Client: What surface of the target does the binder cover?

Consultant: It covers a largely hydrophobic face formed by several beta strands, with an acidic residue at one side. The target is a Fusobacterium protein containing a trimeric autotransporter adhesin YadA-like C-terminal membrane anchor domain. The binder is an 88-residue minibinder that meets it with helices 2 and 3.

Client: Here is the target sequence: MKNKSVLEEHNQKIVKNESEIGELRTNVENNYYTKEDTYSKVEVNTQLETKVDKKEFHDYQNDVKKEMETSKSELRTEVNTQLDTKVDKKEFYDYQNDVKKDIENTKSELRHVGSLSAALSGLHPMQYDKNNPNQVMASLGSYKDKQAVAVGLTHYFKENLMMTGGIALADDKKVKTMASLGITYKFGKGGESSEDEDLKKMVQAQAQEIQEMKEQLRVLMSK

And here is the starting binder: SSSSIEEYREEFEELIEEMEELADEAEELDSEEIKQFAKELLEVAKAMYELVKDNETFLRLSLRAFREVLKFMRDRVREYKRRKRRRS

Folding the sequences together gives this model.
């Protein structure tokens, strides 16, 4: 009779243990990983050895970023410094072409000055002739590849006083001109000879006659 | 010779004819200065033509120079005639 009561107590404990084992199994299955779903100590340590600390990596990233910004700044400064010593290629070539054109124009103008001056220098008056006090002159001038023509006039006021004037012409694409005006006065008496003294006396006598005629005209015109 | 040099020669010869006409016109005036200048201008132009007729550049430049002198001289003759008519 004691054996039946002990068997019933043991049966209740078996049922309770089975229920608790089922709950434990369910808890383990829902809340714990299997051995296949977990890393071993060796696996974790192996993976950790392939890793770098997040802080160390971020510090390195920041250091590289700072170094890159410094290098960019230094490069920008160097490039700007070099660019400040340079001129734009187009501006330089345009300037070269402008200077070349100006040089060629200046050469052309200088050569025209040469030919025009040569032409004016060729205008030479002939000796005084009291019956023909006016003279017409013409000449040619050349300098390098430029030519000019000049025309001029001479007027003698006296044997020892004259005036000359001239204009020179040249052309290229347009007419170029140069002008001159000159006065020549001859100095000195030369040597006096007996012929010179006779001529001097005759001139003095004629000057006296002219003064007398001027006085006669003055009197006639006052009437 | 080129066709342009012949054209300039013809133009210069026409200029000489115009200068001859001016010199003839000036002979009828009572100004010896104008008469002398017209004749001297004509002779210098003829001499220049003989000198330059075979050089196109000098021929062209000479034509321009003497044409301007001819214009000036014509204006002087016209002004002289106008003044004489007003005085008469």
């Amino acid at each position: 009779m004691k054996n039946k009561s002990v068997l019933e107590e043991h049966n209740q404990k078996i049922v309770k243990n089975e229920s608790e084992i089922g709950e434990l199994r369910t808890n383990v299955e829902n809340n714990y990983y299997t051995k296949e779903d977990t890393y071993s100590k060796v696996e974790v340590n192996t993976q950790l050895e392939t890793k770098v600390d997040k802080k160390e990596f971020h510090d390195y990233q920041n250091d590289v970023k700072k170094e890159m910004e410094t290098s960019k700044s230094e490069l920008r400064t160097e490039v700007n410094t070099q660019l400040d010593t340079k001129v734009d290629k187009k501006e330089f070539y345009d300037y070269q072409n402008d200077v070349k054109k100006d040089i060629e124009n200046t050469k052309s103008e200088l050569r025209h000055v040469g030919s025009l001056s040569a032409a004016l220098s060729g205008l030479h008056p002939m000796q005084y002739d009291k019956n023909n006090p006016n003279q017409v002159m013409a000449s040619l001038g050349s300098y390098k590849d430029k030519q000019a023509v000049a025309v001029g006039l001479t007027h003698y006021f006296k044997e020892n006083l004259m005036m000359t004037g001239g204009i020179a012409l040249a052309d290229d694409k347009k007419v170029k001109t140069m002008a001159s005006l000159g006065i020549t006065y001859k100095f000195g008496k030369g040597g006096e000879s007996s012929e010179d003294e006779d001529l001097k006396k005759m001139v003095q006598a004629q000057a006296q006659e002219i003064q007398e005629m001027k006085e006669q005209l003055r009197v006639l015109m006052s009437k | 010779s080129s066709s342009s040099i012949e054209e300039y020669r013809e133009e210069f010869e026409e200029l000489i004819e115009e200068m001859e006409e001016l010199a003839d016109e000036a002979e009828e005036l009572d100004s010896e200065e104008i008469k002398q200048f017209a004749k001297e201008l004509l002779e210098v132009a003829k001499a220049m033509y003989e000198l330059v007729k075979d050089n196109e550049t000098f021929l062209r430049l000479s034509l321009r120079a003497f044409r301007e002198v001819l214009k000036f001289m014509r204006d002087r003759v016209r002004e002289y005639k106008r003044r004489k008519r007003r005085r008469s």

How is each design judged?

Consultant: Against the parent, meaning the best design so far. All structures and binding effects here are predicted, not measured. Edits are always in the binder, and every residue numbered above 100 belongs to the target.

Client: What does Met48→Val + Phe58→Met do?

Consultant: Predicted binding is greatly reduced. In the parent, Met48 on helix 2 lies across target Ala138, Ser139 and Leu140, while Phe58 on helix 3 meets Leu140 and Gln147. The design has no reliable placement, so its contacts are unknown. Both edits remove bulk around Leu140, which may loosen the fit.

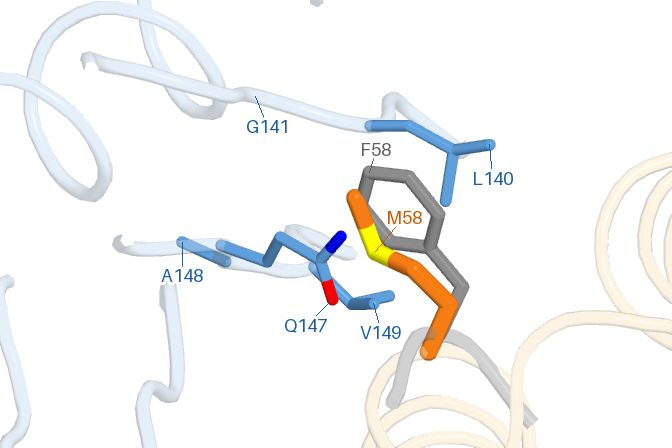
Binder edit Phe58→Met, with the old side chain gray, the new one orange, and target Leu140, Gly141, Gln147, Ala148 and Val149 blue. Each close-up shows one of several predicted models, with close polar atoms joined by dashes; the description keeps to bonds found in a majority of the models.

Client: And Ser62→Ala + Arg64→Glu, both on helix 3?

Consultant: Computed binding goes down. The parent's Ser62 only grazes target Val149, but Arg64 forms a salt bridge with Asp171 and rests against Val175. The new arrangement is uncertain, though glutamate would plausibly turn attraction to Asp171 into repulsion.

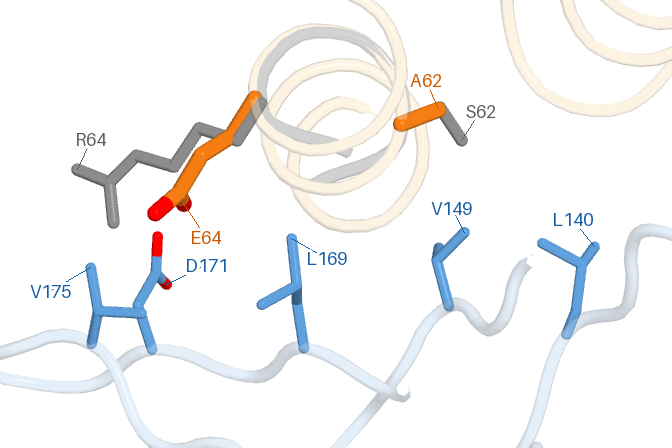
Ser62→Ala + Arg64→Glu, overlaid on the parent's pose, near target Val149, Asp171 and Val175.

Client: How does Glu40→Ser + Leu61→Gln fare?

Consultant: The modelled interface deteriorates sharply, leaving no dependable pose. In the parent, Glu40 on helix 2 leans on target Val136, and Leu61 on helix 3 nestles among Gln147, Ala148, Val149, Ala170 and Asp171. A polar amide may suit that enclosed spot poorly, but the two edits cannot be separated.

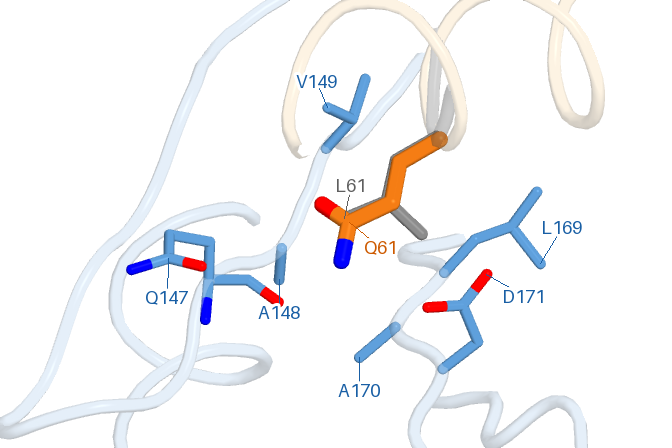
Leu61→Gln, superimposed on the parent's pose, among target Gln147, Val149, Ala170 and Asp171.

Client: What about Met48→Asp + Val52→Met?

Consultant: The modelled interaction gets much weaker. Both original helix 2 residues touch target Leu140, with Met48 also covering Ala138 and Ser139. The new contacts are unresolved. Burying a charge against nonpolar side chains is costly, so aspartate is a likely contributor.

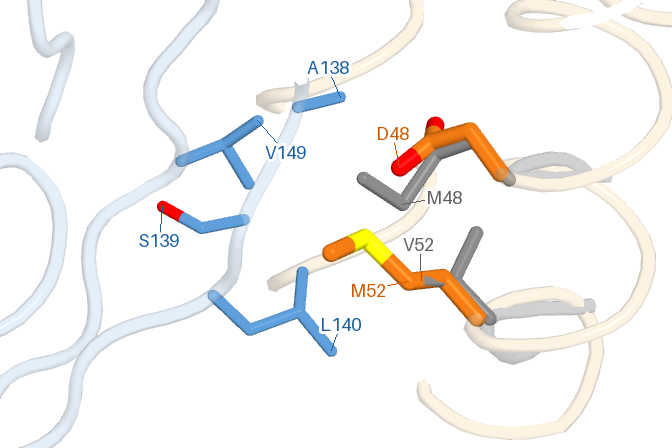
Met48→Asp + Val52→Met, placed on the parent's pose, beside target Ala138, Ser139 and Leu140.

Client: What happens with Val52→Tyr + Arg64→Tyr?

Consultant: The pair is computed to be strongly unfavorable, and the design cannot be placed with confidence. Tyrosine cannot reproduce the salt bridge from Arg64 to target Asp171, and its ring may be too large where Val52 meets Leu140.

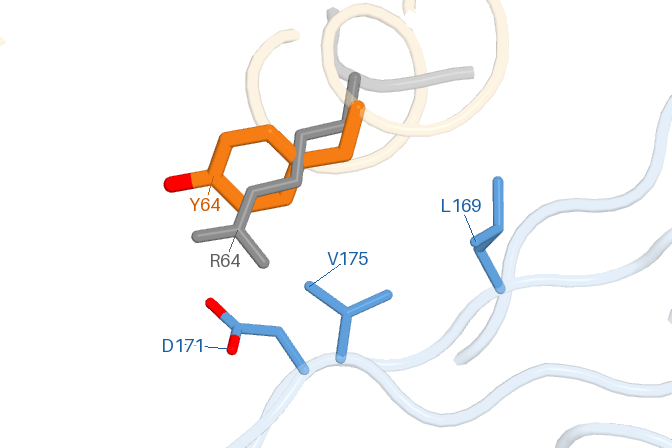
Arg64→Tyr with target Leu169, Asp171 and Val175.

Client: And Phe37→Gln + Phe66→Met?

Consultant: Predicted binding is reduced. The parent sets Phe37 of helix 2 against target Leu153, and Phe66 of helix 3 against Val151. Removing both rings may leave these hydrophobic residues less well covered, though there is no trustworthy pose to confirm it.

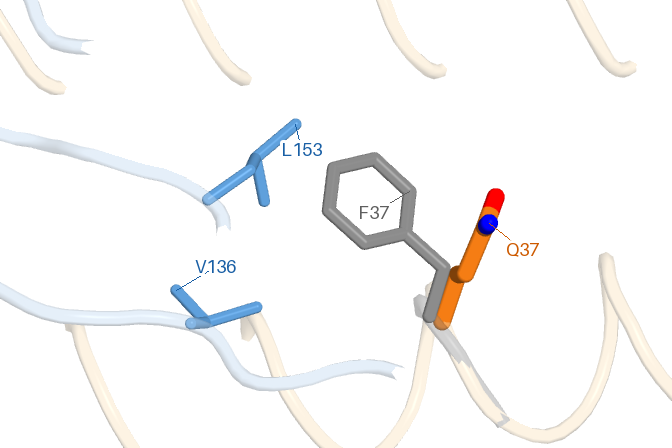
Phe37→Gln, overlaid on the parent's pose, near target Val136 and Leu153.

Client: What comes of Phe58→Leu + Arg64→Glu?

Consultant: The modelled interaction gets weaker, and its geometry is uncertain. Leucine keeps a nonpolar side chain where Phe58 meets target Leu140 and Gln147, whereas glutamate reverses the charge facing Asp171. Both designs carrying Arg64→Glu lose ground, which casts suspicion on that edit without isolating it.

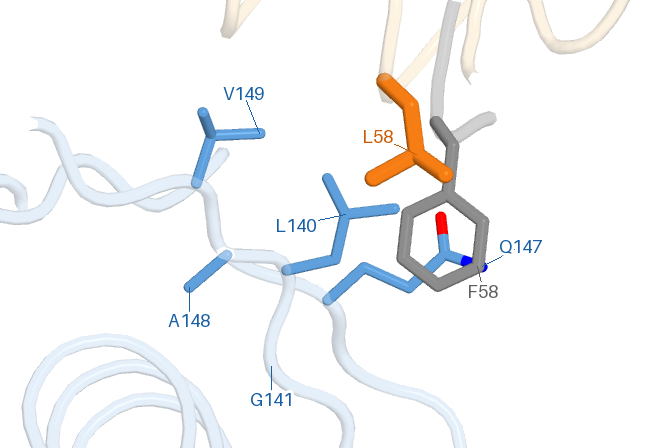
Phe58→Leu beside target Leu140, Gln147 and Val149.

Client: How about Leu61→Ala + Arg64→Lys?

Consultant: Computed binding goes down steeply, with no convincing placement. Alanine lacks most of the side chain that Leu61 fits between the target's Gln147 to Val149 stretch and Ala170 and Asp171. Lysine stays positive but has a different reach and hydrogen-bonding geometry from arginine. Keeping the charge is evidently not enough in this pair.

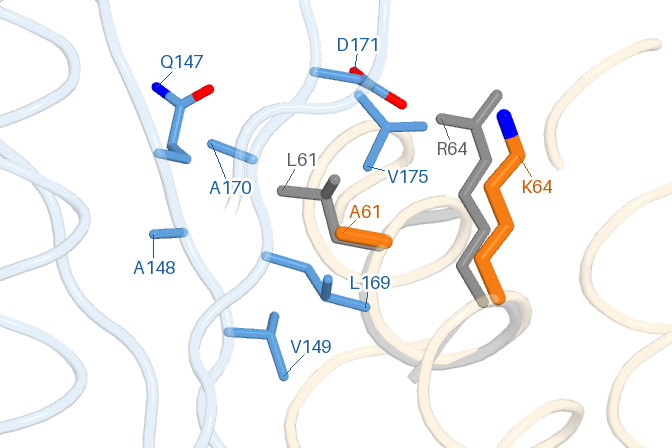
Leu61→Ala + Arg64→Lys, set on the parent's pose, with target Gln147, Val149, Asp171 and Val175.

Client: What does Phe58→Ile + Arg64→Ala give?

Consultant: The modelled interface deteriorates badly. Alanine cannot pair with target Asp171, and isoleucine, which branches close to the backbone, may fit Leu140 and Gln147 less well than the ring does. This is inference, as the pose is unsettled. The starting design remains the parent.

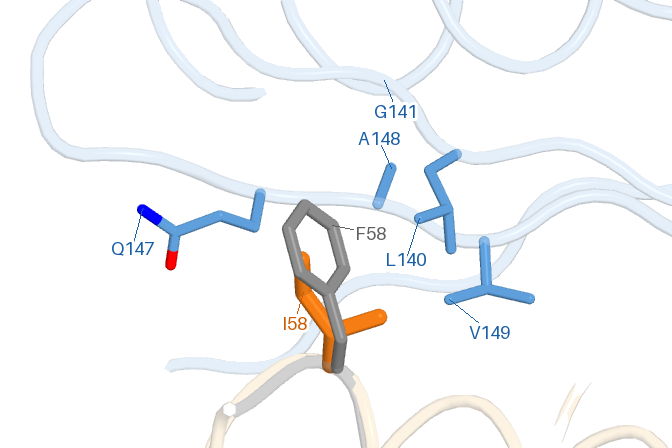
Phe58→Ile, superimposed on the parent's pose, near target Leu140, Gln147 and Val149.

Client: And Glu33→Thr + Glu40→Gly, on helix 2?

Consultant: Predicted binding is improved. Glu33 has no lasting target contact, while Thr33 brushes Asn134. Gly40 retains only a light touch on Val136. Elsewhere, binder Val44 gains contact with Ala138, and Arg64 with Leu169. Removing long, charged side chains may let the helix settle against the strands. Both edits carry forward into the new parent.

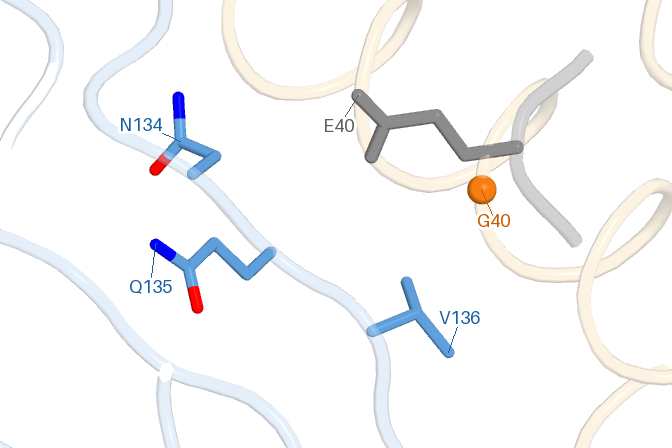
Glu40→Gly with target Asn134, Gln135 and Val136.

Client: What is the effect of Phe58→Leu + Leu61→Ile?

Consultant: Predicted binding is essentially unchanged. Leu58 still meets target Leu140 and Gln147, and Ile61 keeps the neighbors of Leu61 except Ala170. Binder Thr57 loses its contact with Gln147. These sizeable hydrophobic replacements seem adequate but offer no gain, so the parent stays.

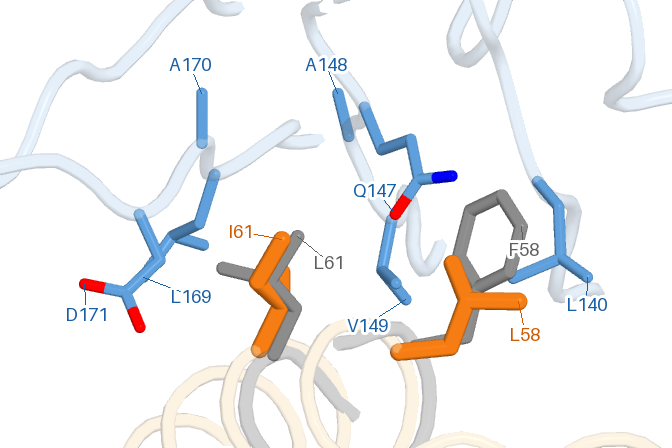
Phe58→Leu + Leu61→Ile among target Leu140, Gln147, Val149, Ala170 and Asp171.

Client: How does Gly40→Asp + Ala65→Gly do?

Consultant: It is computed to be highly unfavorable, and no reliable pose emerges. In the parent, Gly40 skims target Val136, and Ala65 on helix 3 sits against Leu169. Aspartate would bring a charge back beside the valine, while glycine removes alanine's methyl group and may destabilize helix 3.

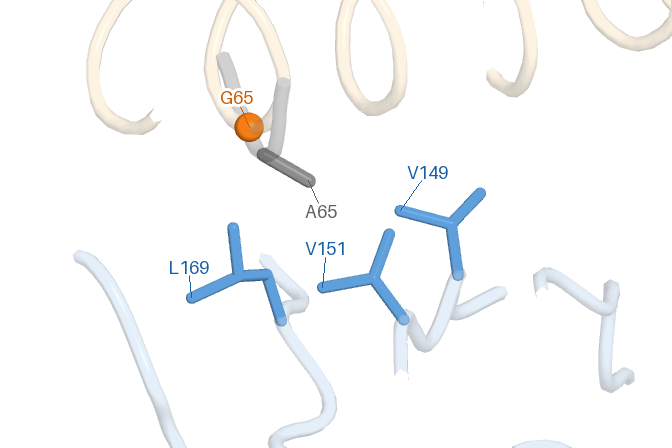
Ala65→Gly near target Val149, Val151 and Leu169.

Client: What about Glu10→Lys + Phe58→Trp?

Consultant: Computed binding stays about level. Position 10, on helix 1, has no persistent target contact either way. Trp58 keeps Leu140 and Gln147 and adds Ser142 and Val149, and binder Ala65 also reaches Val149. However, Thr57 loses Gln147 and Leu61 loses Ala148, so gains and losses may cancel. Neither edit is kept.

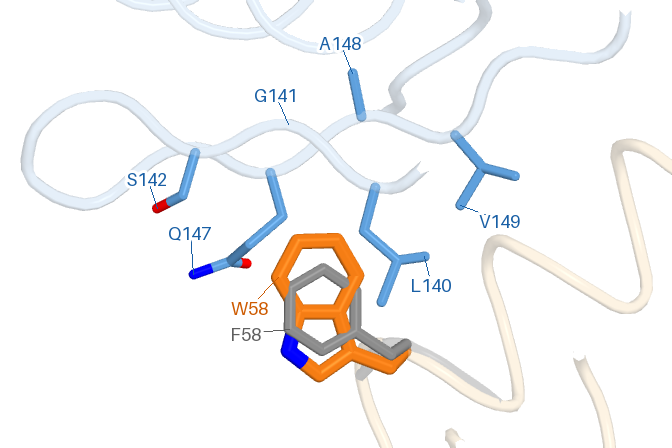
Phe58→Trp, with the parent overlaid on the new pose, beside target Leu140, Ser142, Gln147 and Val149.

Client: And Leu41→Ile + Ala65→Pro?

Consultant: The modelled interaction gets far weaker. The parent's Leu41, on helix 2, makes only glancing contact with target Val136, while Ala65 lies against Leu169. The new contacts cannot be assigned, but proline lacks a backbone amide hydrogen and probably distorts helix 3 where it faces the target.

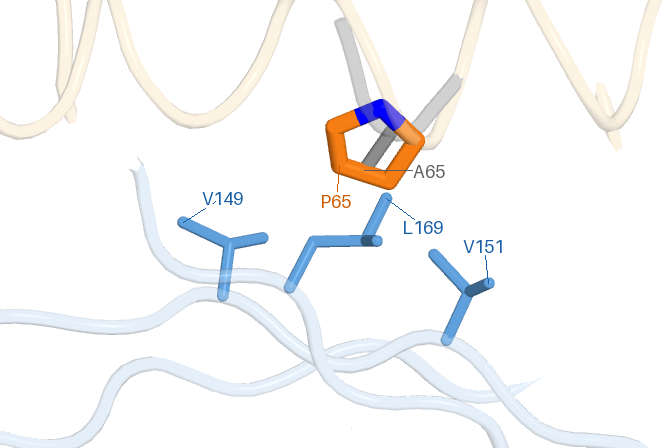
Ala65→Pro with target Val149, Val151 and Leu169.

Client: What follows from Glu32→Leu + Phe37→Asn?

Consultant: The modelled interface improves. On helix 2, Leu32 rests on target Pro133, where Glu32 has no stable contact. Asn37 only grazes Asn134, Val136 and Leu153, whereas this parent's Phe37 presses against Asn134 and Leu153. Binder Thr33 now sits more firmly on Asn134, and Gln36 meets Asn132 and hydrogen bonds to the Asn134 backbone, although Arg64 leaves Leu169. The gains around the target loop may outweigh the lost ring. This design becomes the parent.

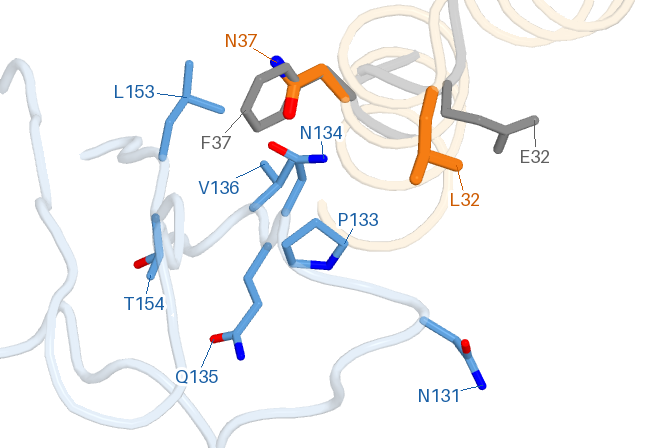
Glu32→Leu + Phe37→Asn near target Pro133, Asn134, Val136 and Leu153.

Client: How does Asn37→Trp + Met73→Leu compare?

Consultant: Computed binding goes up. Trp37 turns a light touch on target Leu153 into close packing and hydrogen bonds to the Thr154 backbone, plausibly because indole offers both a broad face and a donor. On helix 3, Leu73 just reaches Leu153, while Met73 has no steady partner. Binder Thr33 gains a hydrogen bond to Asn134, Val69 meets Ile167 and Phe72 meets Leu153, though Leu51 loses Leu140. The credit belongs to the pair, and both pass into the new parent.

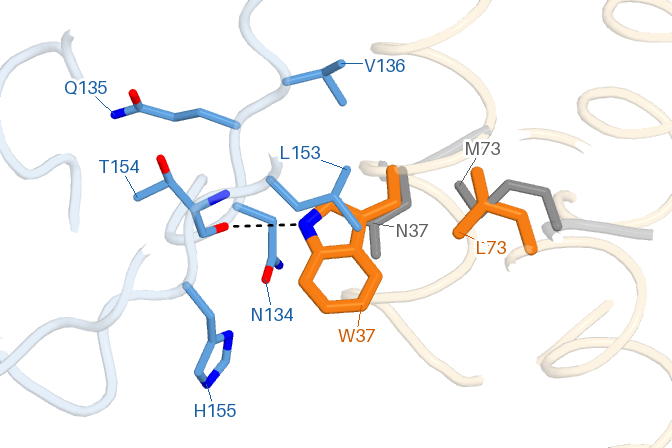
Asn37→Trp + Met73→Leu beside target Asn134, Val136, Leu153 and Thr154.

Client: What does Leu32→Asn + Met48→Val do?

Consultant: Predicted binding is reduced. Asn32 trades leucine's firm contact with target Pro133 for faint ones with Asn131, Pro133 and Asn134. Val48 hardly reaches Ala138 and misses Ser139 and Leu140. Binder Thr33 loses its hydrogen bond to Asn134, although Gln36 gains one to the Asn131 backbone and Phe58 meets Val149. Thinner hydrophobic packing is the likely cause, and the parent stands.

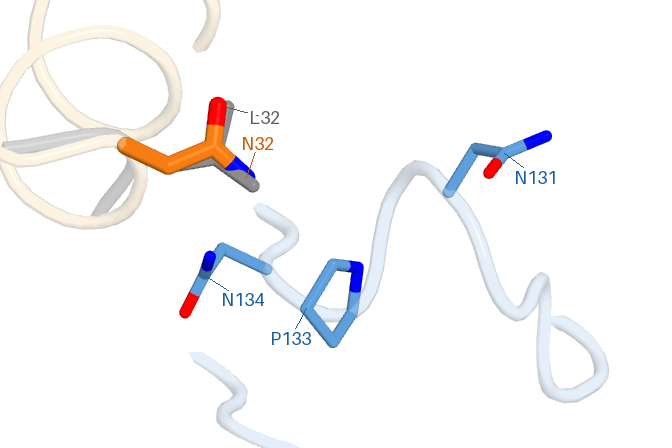
Leu32→Asn with target Asn131, Pro133 and Asn134.

Client: And Phe66→Tyr + Leu73→Trp?

Consultant: The modelled interface deteriorates. The edited residues' own contacts do not explain why: position 66 still lies on target Val151, and position 73 still skims Leu153. Elsewhere, binder Trp37 loses its hydrogen bond to Thr154 and Val69 loses Val151 and Ile167, while Trp37 gains contact with Asn134 and Phe72 with Gln216. The extra bulk may shift neighboring side chains. Neither edit is kept.

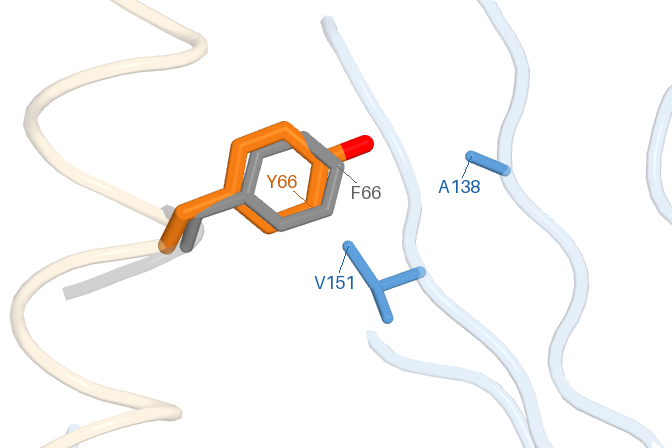
Phe66→Tyr, with the parent overlaid on the new pose, near target Ala138 and Val151.

Client: Which design is best overall?

Consultant: The one carrying Glu32→Leu + Glu33→Thr + Phe37→Trp + Glu40→Gly + Met73→Leu. Its predicted binding is greatly improved over the start, and its interface is modelled with confidence. Its sequence is: SSSSIEEYREEFEELIEEMEELADEAEELDSLTIKQWAKGLLEVAKAMYELVKDNETFLRLSLRAFREVLKFLRDRVREYKRRKRRRS

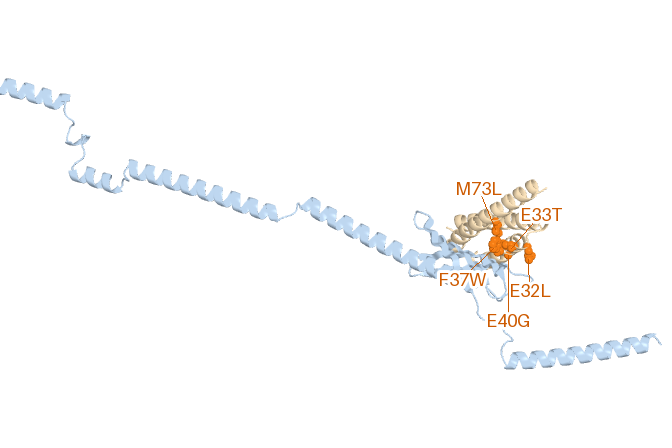
The whole final complex, with the target pale blue, the binder pale orange, and side chains that differ from the start as orange spheres.

Client: So what does this target want from a binder?

Consultant: The predictions favor broad hydrophobic coverage of the strands, with polar contacts around it. Because the edits come in pairs, each positional preference is an inference.

On helix 2, they favor leucine at 32 against target Pro133, Thr33 and Gln36 hydrogen bonding around Asn132 and Asn134, and tryptophan at 37 for Leu153 and the Thr154 backbone. Glycine suits position 40, beside Val136. Val44, a long nonpolar Met48 and a compact Val52 cover the strand from Val136 to Leu140.

On helix 3, they favor sizeable hydrophobic residues at 58 and 61, around target Leu140, Gln147 and Val149. Leucine or tryptophan at 58 and isoleucine at 61 appear tolerated. Arg60 and Arg64 pair with Asp171, while Ala65, Phe66, Val69 and Phe72 cover Leu169, Val151, Ile167 and Leu153.

The predictions disfavor designs that replace Arg64, shorten Met48, make position 61 small or polar, put aspartate at 40 or 48, place glycine or proline at 65, or enlarge positions 66 and 73 together.